The target is a bacterial fibronectin type-III domain-containing protein.

Target sequence: MHRIPMLLAAVALLALTANGCSDSASTSSAPDEDLTPPTAPVNLSISVKDDQVTVAWRENSELDLAGYRVYRTVNEQDMALADTSDHARFVDTIEQSGLFNLAYRISALDESGNESALSIAVEVTVDTGEPIIASGLDD

Starting antibody Fv (heavy chain H: and light chain L:, each numbered sequentially; target residues have no prefix): VH: EVQLQQSGAELVRPGASVKLSCKASGYNVTGLNIHWVKQTPVHGLEWIGAINLEIGALVYNQKFKGKATLTADISSTTAYMELRSLTSEDSAVYFCISDYNDSPIDYWGQGTTLTVSS VL: DIVMTQSPSSLAVSAGEKVTLSCKSSQSLHDGEDDENELAWYQQKPGLSPTLLIYWASTRHSGVPDRFTGSGSGTDFTLTITSVQAEDLAVYYCKQSYDYWTFGGGTKLEIK

Computed backbone of the complex, before any changes:
Amino acid sequence: MHRIPMLLAAVALLALTANGCSDSASTSSAPDEDLTPPTAPVNLSISVKDDQVTVAWRENSELDLAGYRVYRTVNEQDMALADTSDHARFVDTIEQSGLFNLAYRISALDESGNESALSIAVEVTVDTGEPIIASGLDD
Amino acid sequence: EVQLQQSGAELVRPGASVKLSCKASGYNVTGLNIHWVKQTPVHGLEWIGAINLEIGALVYNQKFKGKATLTADISSTTAYMELRSLTSEDSAVYFCISDYNDSPIDYWGQGTTLTVSS
Amino acid sequence: DIVMTQSPSSLAVSAGEKVTLSCKSSQSLHDGEDDENELAWYQQKPGLSPTLLIYWASTRHSGVPDRFTGSGSGTDFTLTITSVQAEDLAVYYCKQSYDYWTFGGGTKLEIK
Repeated sequence: MHRIPMLLAAVALLALTANGCSDSASTSSAPDEDLTPPTAPVNLSISVKDDQVTVAWRENSELDLAGYRVYRTVNEQDMALADTSDHARFVDTIEQSGLFNLAYRISALDESGNESALSIAVEVTVDTGEPIIASGLDD
Repeated sequence: EVQLQQSGAELVRPGASVKLSCKASGYNVTGLNIHWVKQTPVHGLEWIGAINLEIGALVYNQKFKGKATLTADISSTTAYMELRSLTSEDSAVYFCISDYNDSPIDYWGQGTTLTVSS
Repeated sequence: DIVMTQSPSSLAVSAGEKVTLSCKSSQSLHDGEDDENELAWYQQKPGLSPTLLIYWASTRHSGVPDRFTGSGSGTDFTLTITSVQAEDLAVYYCKQSYDYWTFGGGTKLEIK
């Protein structure tokens, strides 16, 4: 199934009366490829439990939405693509012990491969536990 | 019984920094956010950003990134906003506002007047 | 960026009159997941902080008098005061919370 019916309805509205490939009643003036990217994700929120960071945002409404890209900055490192998500939610498990300054930005992707602008950043500092330090005093 | 108590009025020189405080009394910190808003006659009400007092999560309006720094002391349930490199354009009333995650209800502090004067 | 436009910028009315304040957003504020409009109204009396009157476009906050009514959806919202009282002298702001926060420019209400 190439497209979900709900996505087709929003694509038709989003594509400036340009029809999707399924709407022959429109005298389609839309280009064969929709080059209009989705809107940037908005209203990011963040929660932390143990070593897990959950980032959530407001779901994009475009009918041709394919998912999201999650970009992350760790401490002073450059921002990098951390993962993708099919939903307006991402769980980041921090496997290393330590204190981490994290920043997240999200982009949306449509089925044509257009990527939205990045969201504004949400930032958090997480402490996943202290490194294990051997005690020399008892030995 | 919940209260937001903001620090008193400030008169500062251009180029200085100032740190404003907002103490939340009677709040449960679980899911508690403190937002900051600037009010001027010219621009009205402008959202600066927010800090979650439970976990320290931060979000800034891009217009204020680099100007404002939000921090918190979770043990005293107090939020802070530092404004750097002050100019006369930073003269305003600054409000802190409390809300909880997933709640549309908010409460405003009394405001702090900042005057930047040569 | 969501732009919030309020009208009129100011008005003066006699006590007991009905007033209608307009707030328009540059895009829909309707959240399909919760079926709520992310629009709030605030009252700021002279020298005081804003206080919440209405949230979710039409829900009165606790303690707000019945004469204050919020309505509208999507992009067009209205605050109605059905019998204005002297104590209603204030600036009224709308705020969207669909994409963080943006405020309208405010409407100043004066009582003749």

All structures and effects described here were computed, not measured, with each outcome drawn from a comparison of predicted interfaces.

The first trial, H:V59F in CDR-H2, lowered predicted affinity. The valine had only grazed I120 and A121, whereas the phenylalanine rested against V122. The binder also moved, and L:Y100 lost its backbone hydrogen bond to N43, so accommodating the ring may have cost more than it gained. The starting sequence remained the working design.

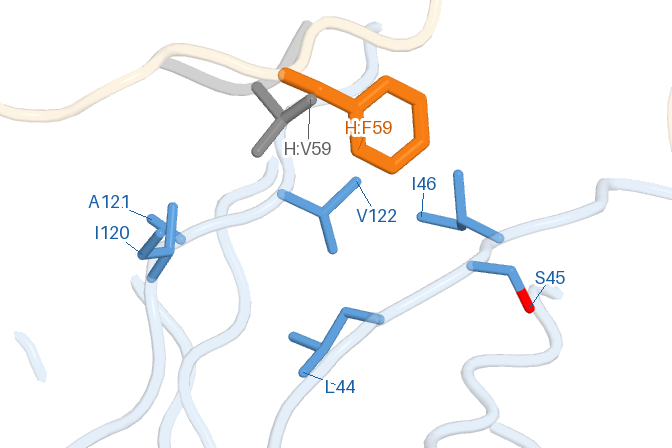
H:V59F near target residues I120, A121 and V122, with the old side chain gray, the new one orange and the target blue. These views use one predicted model apiece and draw its polar contacts as dashes; only those that persist from model to model count as bonds in the text.

With L:Y98I in CDR-L3, computed binding went down sharply. The tyrosine had lain against R58 and hydrogen-bonded to it through the backbone. Isoleucine kept the contact but not the bond, and the repositioned binder lost the backbone bond from L:Y100 to N43. A branched aliphatic group probably suits arginine less well than a flat ring.

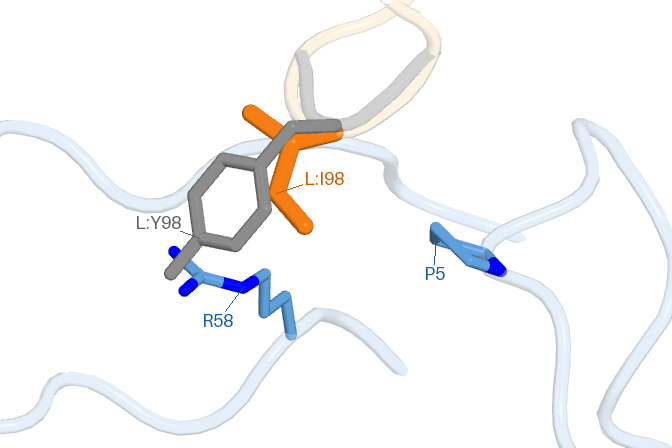
L:Y98I near target residues P5 and R58, with the old binder overlaid on the new pose.

H:I55V in CDR-H2 was predicted to be advantageous. Isoleucine had pressed against I46 and S47, while the shorter valine met V48, a fitting hydrophobic partner. The binder settled differently, with L:E38 forming a salt bridge to R58 and L:S97 a backbone hydrogen bond to N43. The benefit may have come from this reseating, and the variant became the working design.

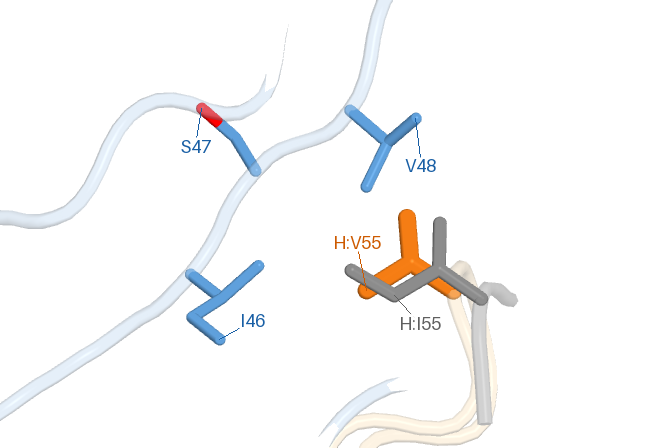
H:I55V beside target residues I46, S47 and V48.

L:Y100D in CDR-L3 left the binder far less likely to bind, by the model. Tyrosine had touched N43 and I120 and hydrogen-bonded with N43 and the L44 backbone. Aspartate retained only the I120 contact, and L:S97 and L:Y98 lost their backbone bonds to N43. H:V59 gained contacts with I120 and V122, but these apparently could not replace the ring's support of the loop.

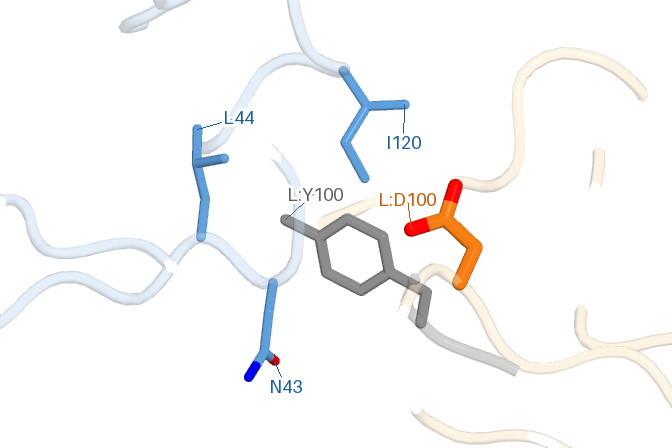
L:Y100D beside target residues N43, L44 and I120.

Predicted binding was weaker after L:D31K in CDR-L1. Aspartate had formed a salt bridge with R58, which the lysine scarcely reached, and the backbone bond from L:S97 to R58 disappeared too. Reversing the charge probably removed a useful attraction to the arginine.

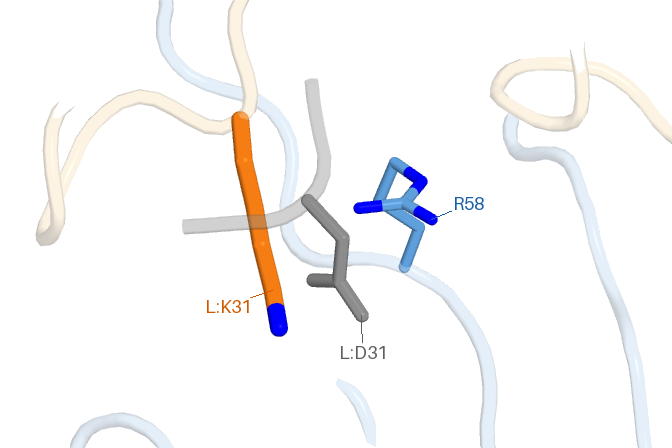
L:D31K beside target residue R58.

H:L58R in CDR-H2 raised predicted affinity. Leucine had engaged E123 only through a hydrogen bond between backbones. Arginine preserved it, lay along E123 and added a salt bridge, while H:V59 and H:Q62 came against I120. The new charge pair seems to have helped, even though L:E38 let go of R58. This change joined the working design.

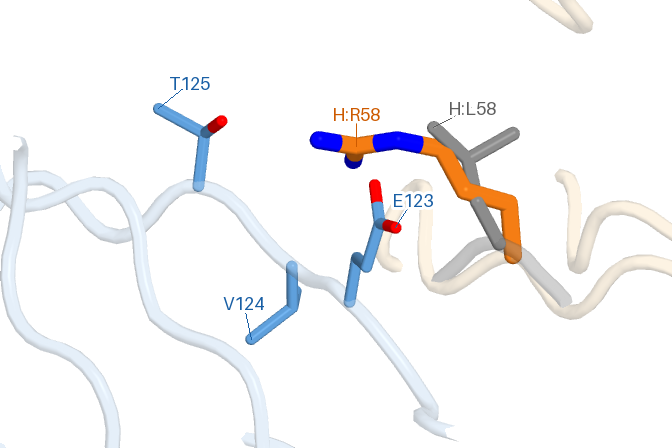
H:L58R beside target residues E123, V124 and T125.

H:N52Q in CDR-H2 was predicted to be tolerated, with no clear gain or loss. Asparagine had made no lasting target contact, but the longer glutamine hydrogen-bonded to the I46 backbone. As the binder moved, L:E38 regained its salt bridge to R58 and H:Q62 left I120. The added bonds brought no net benefit, and the change was not kept.

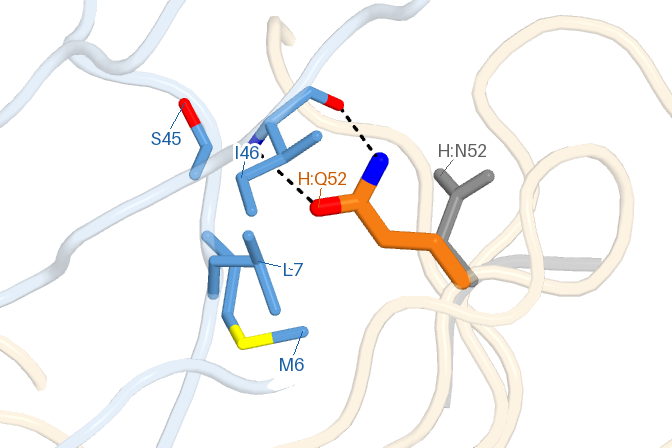
H:N52Q near target residues S45 and I46, with the old binder overlaid on the new pose.

Computed binding went up with L:D99A in CDR-L3. Both side chains sat against V42, but a small nonpolar group plausibly suits a valine neighbor better than a carboxylate does. Elsewhere, H:R58 reached V124 and L:E38 paired with R58, while H:Q62 lost its I120 contact and L:S97 its backbone bond to N43. The alanine was carried into the working design.

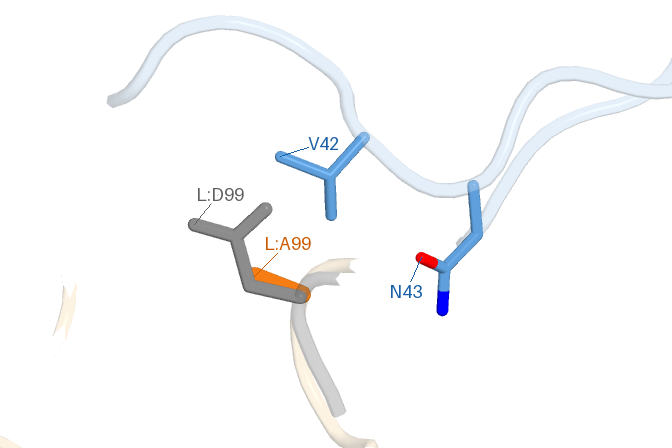
L:D99A beside target residues V42 and N43.

L:Y98E was predicted to be damaging. Glutamate kept the tyrosine's contact with R58 and its backbone bonds to N43 and R58, and H:V55 gained contact with I46. Although the glutamate formed a salt bridge with R58, L:D31 lost its own. The change may therefore have merely traded charge partners while giving up the ring.

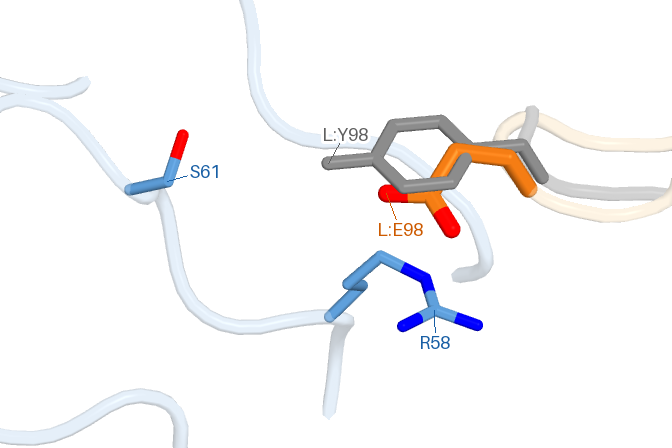
L:Y98E near target residues R58 and S61.

After L:A99L, predicted affinity was much lower. Alanine had nestled against V42, yet the larger leucine hardly met it. The binder was displaced, L:Y98 lost its backbone bonds to N43 and R58, and L:Y100 came away from V42, although H:Y60 gained contact with E123. This position appears to have little room for bulk.

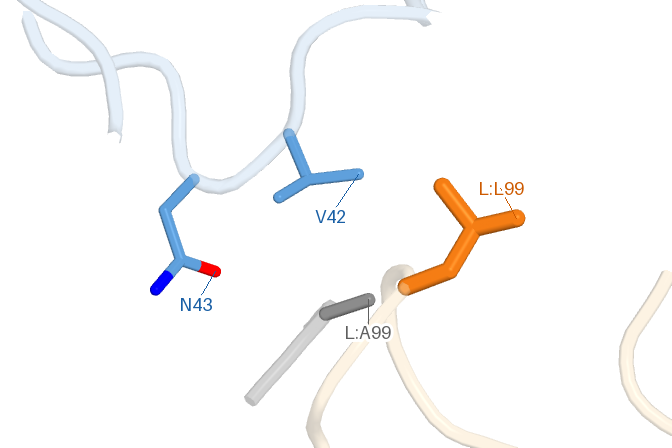
L:A99L near target residues V42 and N43.

L:E33D in CDR-L1 left computed binding essentially unchanged. Glutamate had only brushed E59, and the shorter aspartate had no persistent target contact. Little seemed to depend on this peripheral side chain, and the working design kept its glutamate.

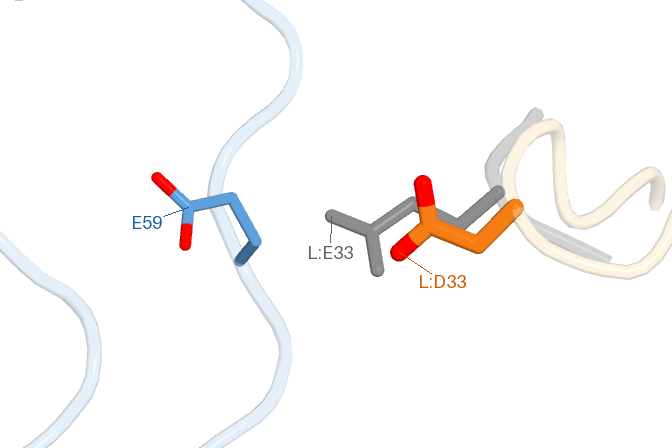
L:E33D near target residue E59.

By the model, H:G56I in CDR-H2 made the design less likely to bind. Glycine had skimmed E123 and V124, and isoleucine did little more, also grazing T125. H:V55 gained contact with I46, but H:R58 no longer lay against E123 and V124, and L:E33 came near the like-charged E59. Glycine may allow a loop shape that seats the nearby arginine.

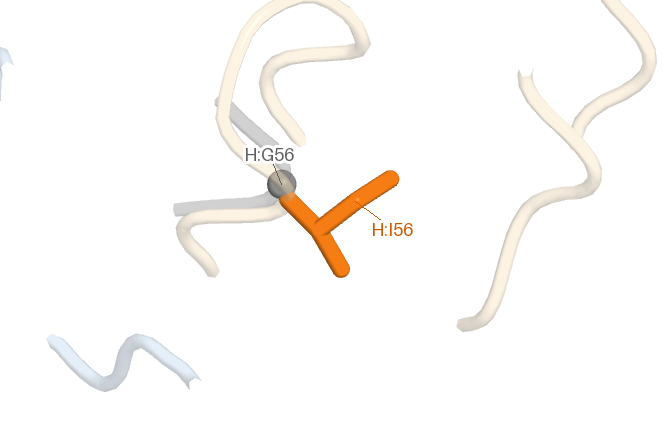
H:G56I, with no target residue close enough to be drawn.

L:Y98R weakened predicted binding. Like tyrosine, the arginine touched R58 and made backbone bonds to N43 and R58, but it brought positive charges together and the binder shifted. Repulsion may have contributed, though the decline with glutamate suggests that losing the ring mattered as well.

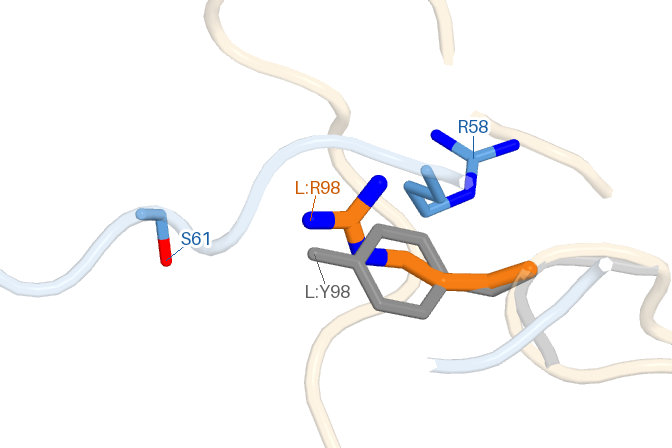
L:Y98R near target residues R58 and S61.

L:Y98L was predicted to be severely damaging. Leucine retained the tyrosine's backbone bonds and its contact with R58, while L:E38 lost its salt bridge there. These contacts do not fully explain so large a drop. Every replacement tried here fared worse, the aliphatic ones most of all, consistent with R58 favoring an aromatic or at least partly polar neighbor.

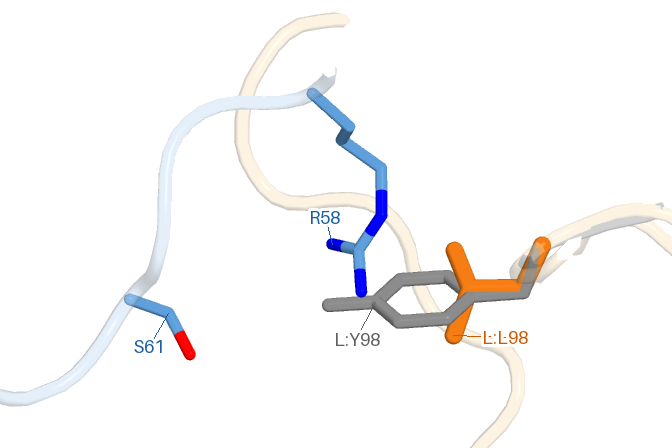
L:Y98L near target residues R58 and S61.

The best design overall carried H:I55V/H:L58R/L:D99A. Its predicted binding was far stronger than that of the start, and its interface was modelled with confidence.

Final sequence: VH: EVQLQQSGAELVRPGASVKLSCKASGYNVTGLNIHWVKQTPVHGLEWIGAINLEVGARVYNQKFKGKATLTADISSTTAYMELRSLTSEDSAVYFCISDYNDSPIDYWGQGTTLTVSS VL: DIVMTQSPSSLAVSAGEKVTLSCKSSQSLHDGEDDENELAWYQQKPGLSPTLLIYWASTRHSGVPDRFTGSGSGTDFTLTITSVQAEDLAVYYCKQSYAYWTFGGGTKLEIK

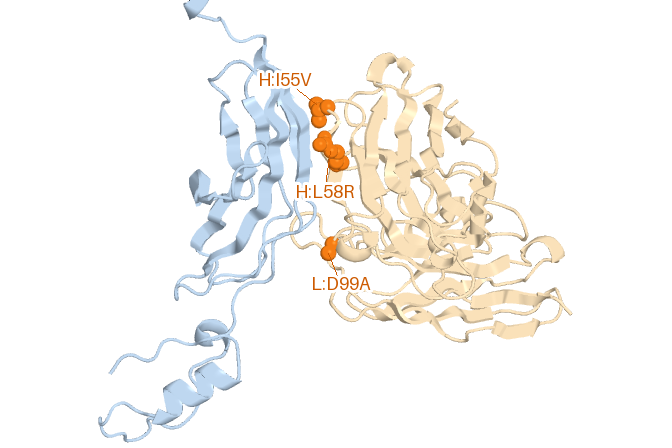
The final complex, with the target pale blue, the binder pale orange and the side chains that differ from the start shown as orange spheres.

On the target's strands, the predictions favored modest hydrophobic side chains, with H:V55 against V48 and H:A57 against I46 and V124. They also favored positive charge at E123, supplied by H:R58 and the framework residue H:K65. H:R58 additionally paired with the E123 backbone, touched V124 and hydrogen-bonded to T125.

On the target's loops, the predictions favored surrounding R58 with the acids L:D31 and L:E38 and the ring of L:Y98. They preferred a small nonpolar residue at L:99 against V42, and tyrosine at L:100 to cover V42, N43 and I120 and bond with the N43 and L44 backbone.

The changes to avoid, by these predictions, were added bulk at H:56, H:59 or L:99, positive charge beside R58, and loss of the tyrosine at L:98 or L:100. A new hydrogen bond or salt bridge did not by itself ensure better computed binding, and the backbone bonds from CDR-L3 to N43 and R58 appeared worth preserving.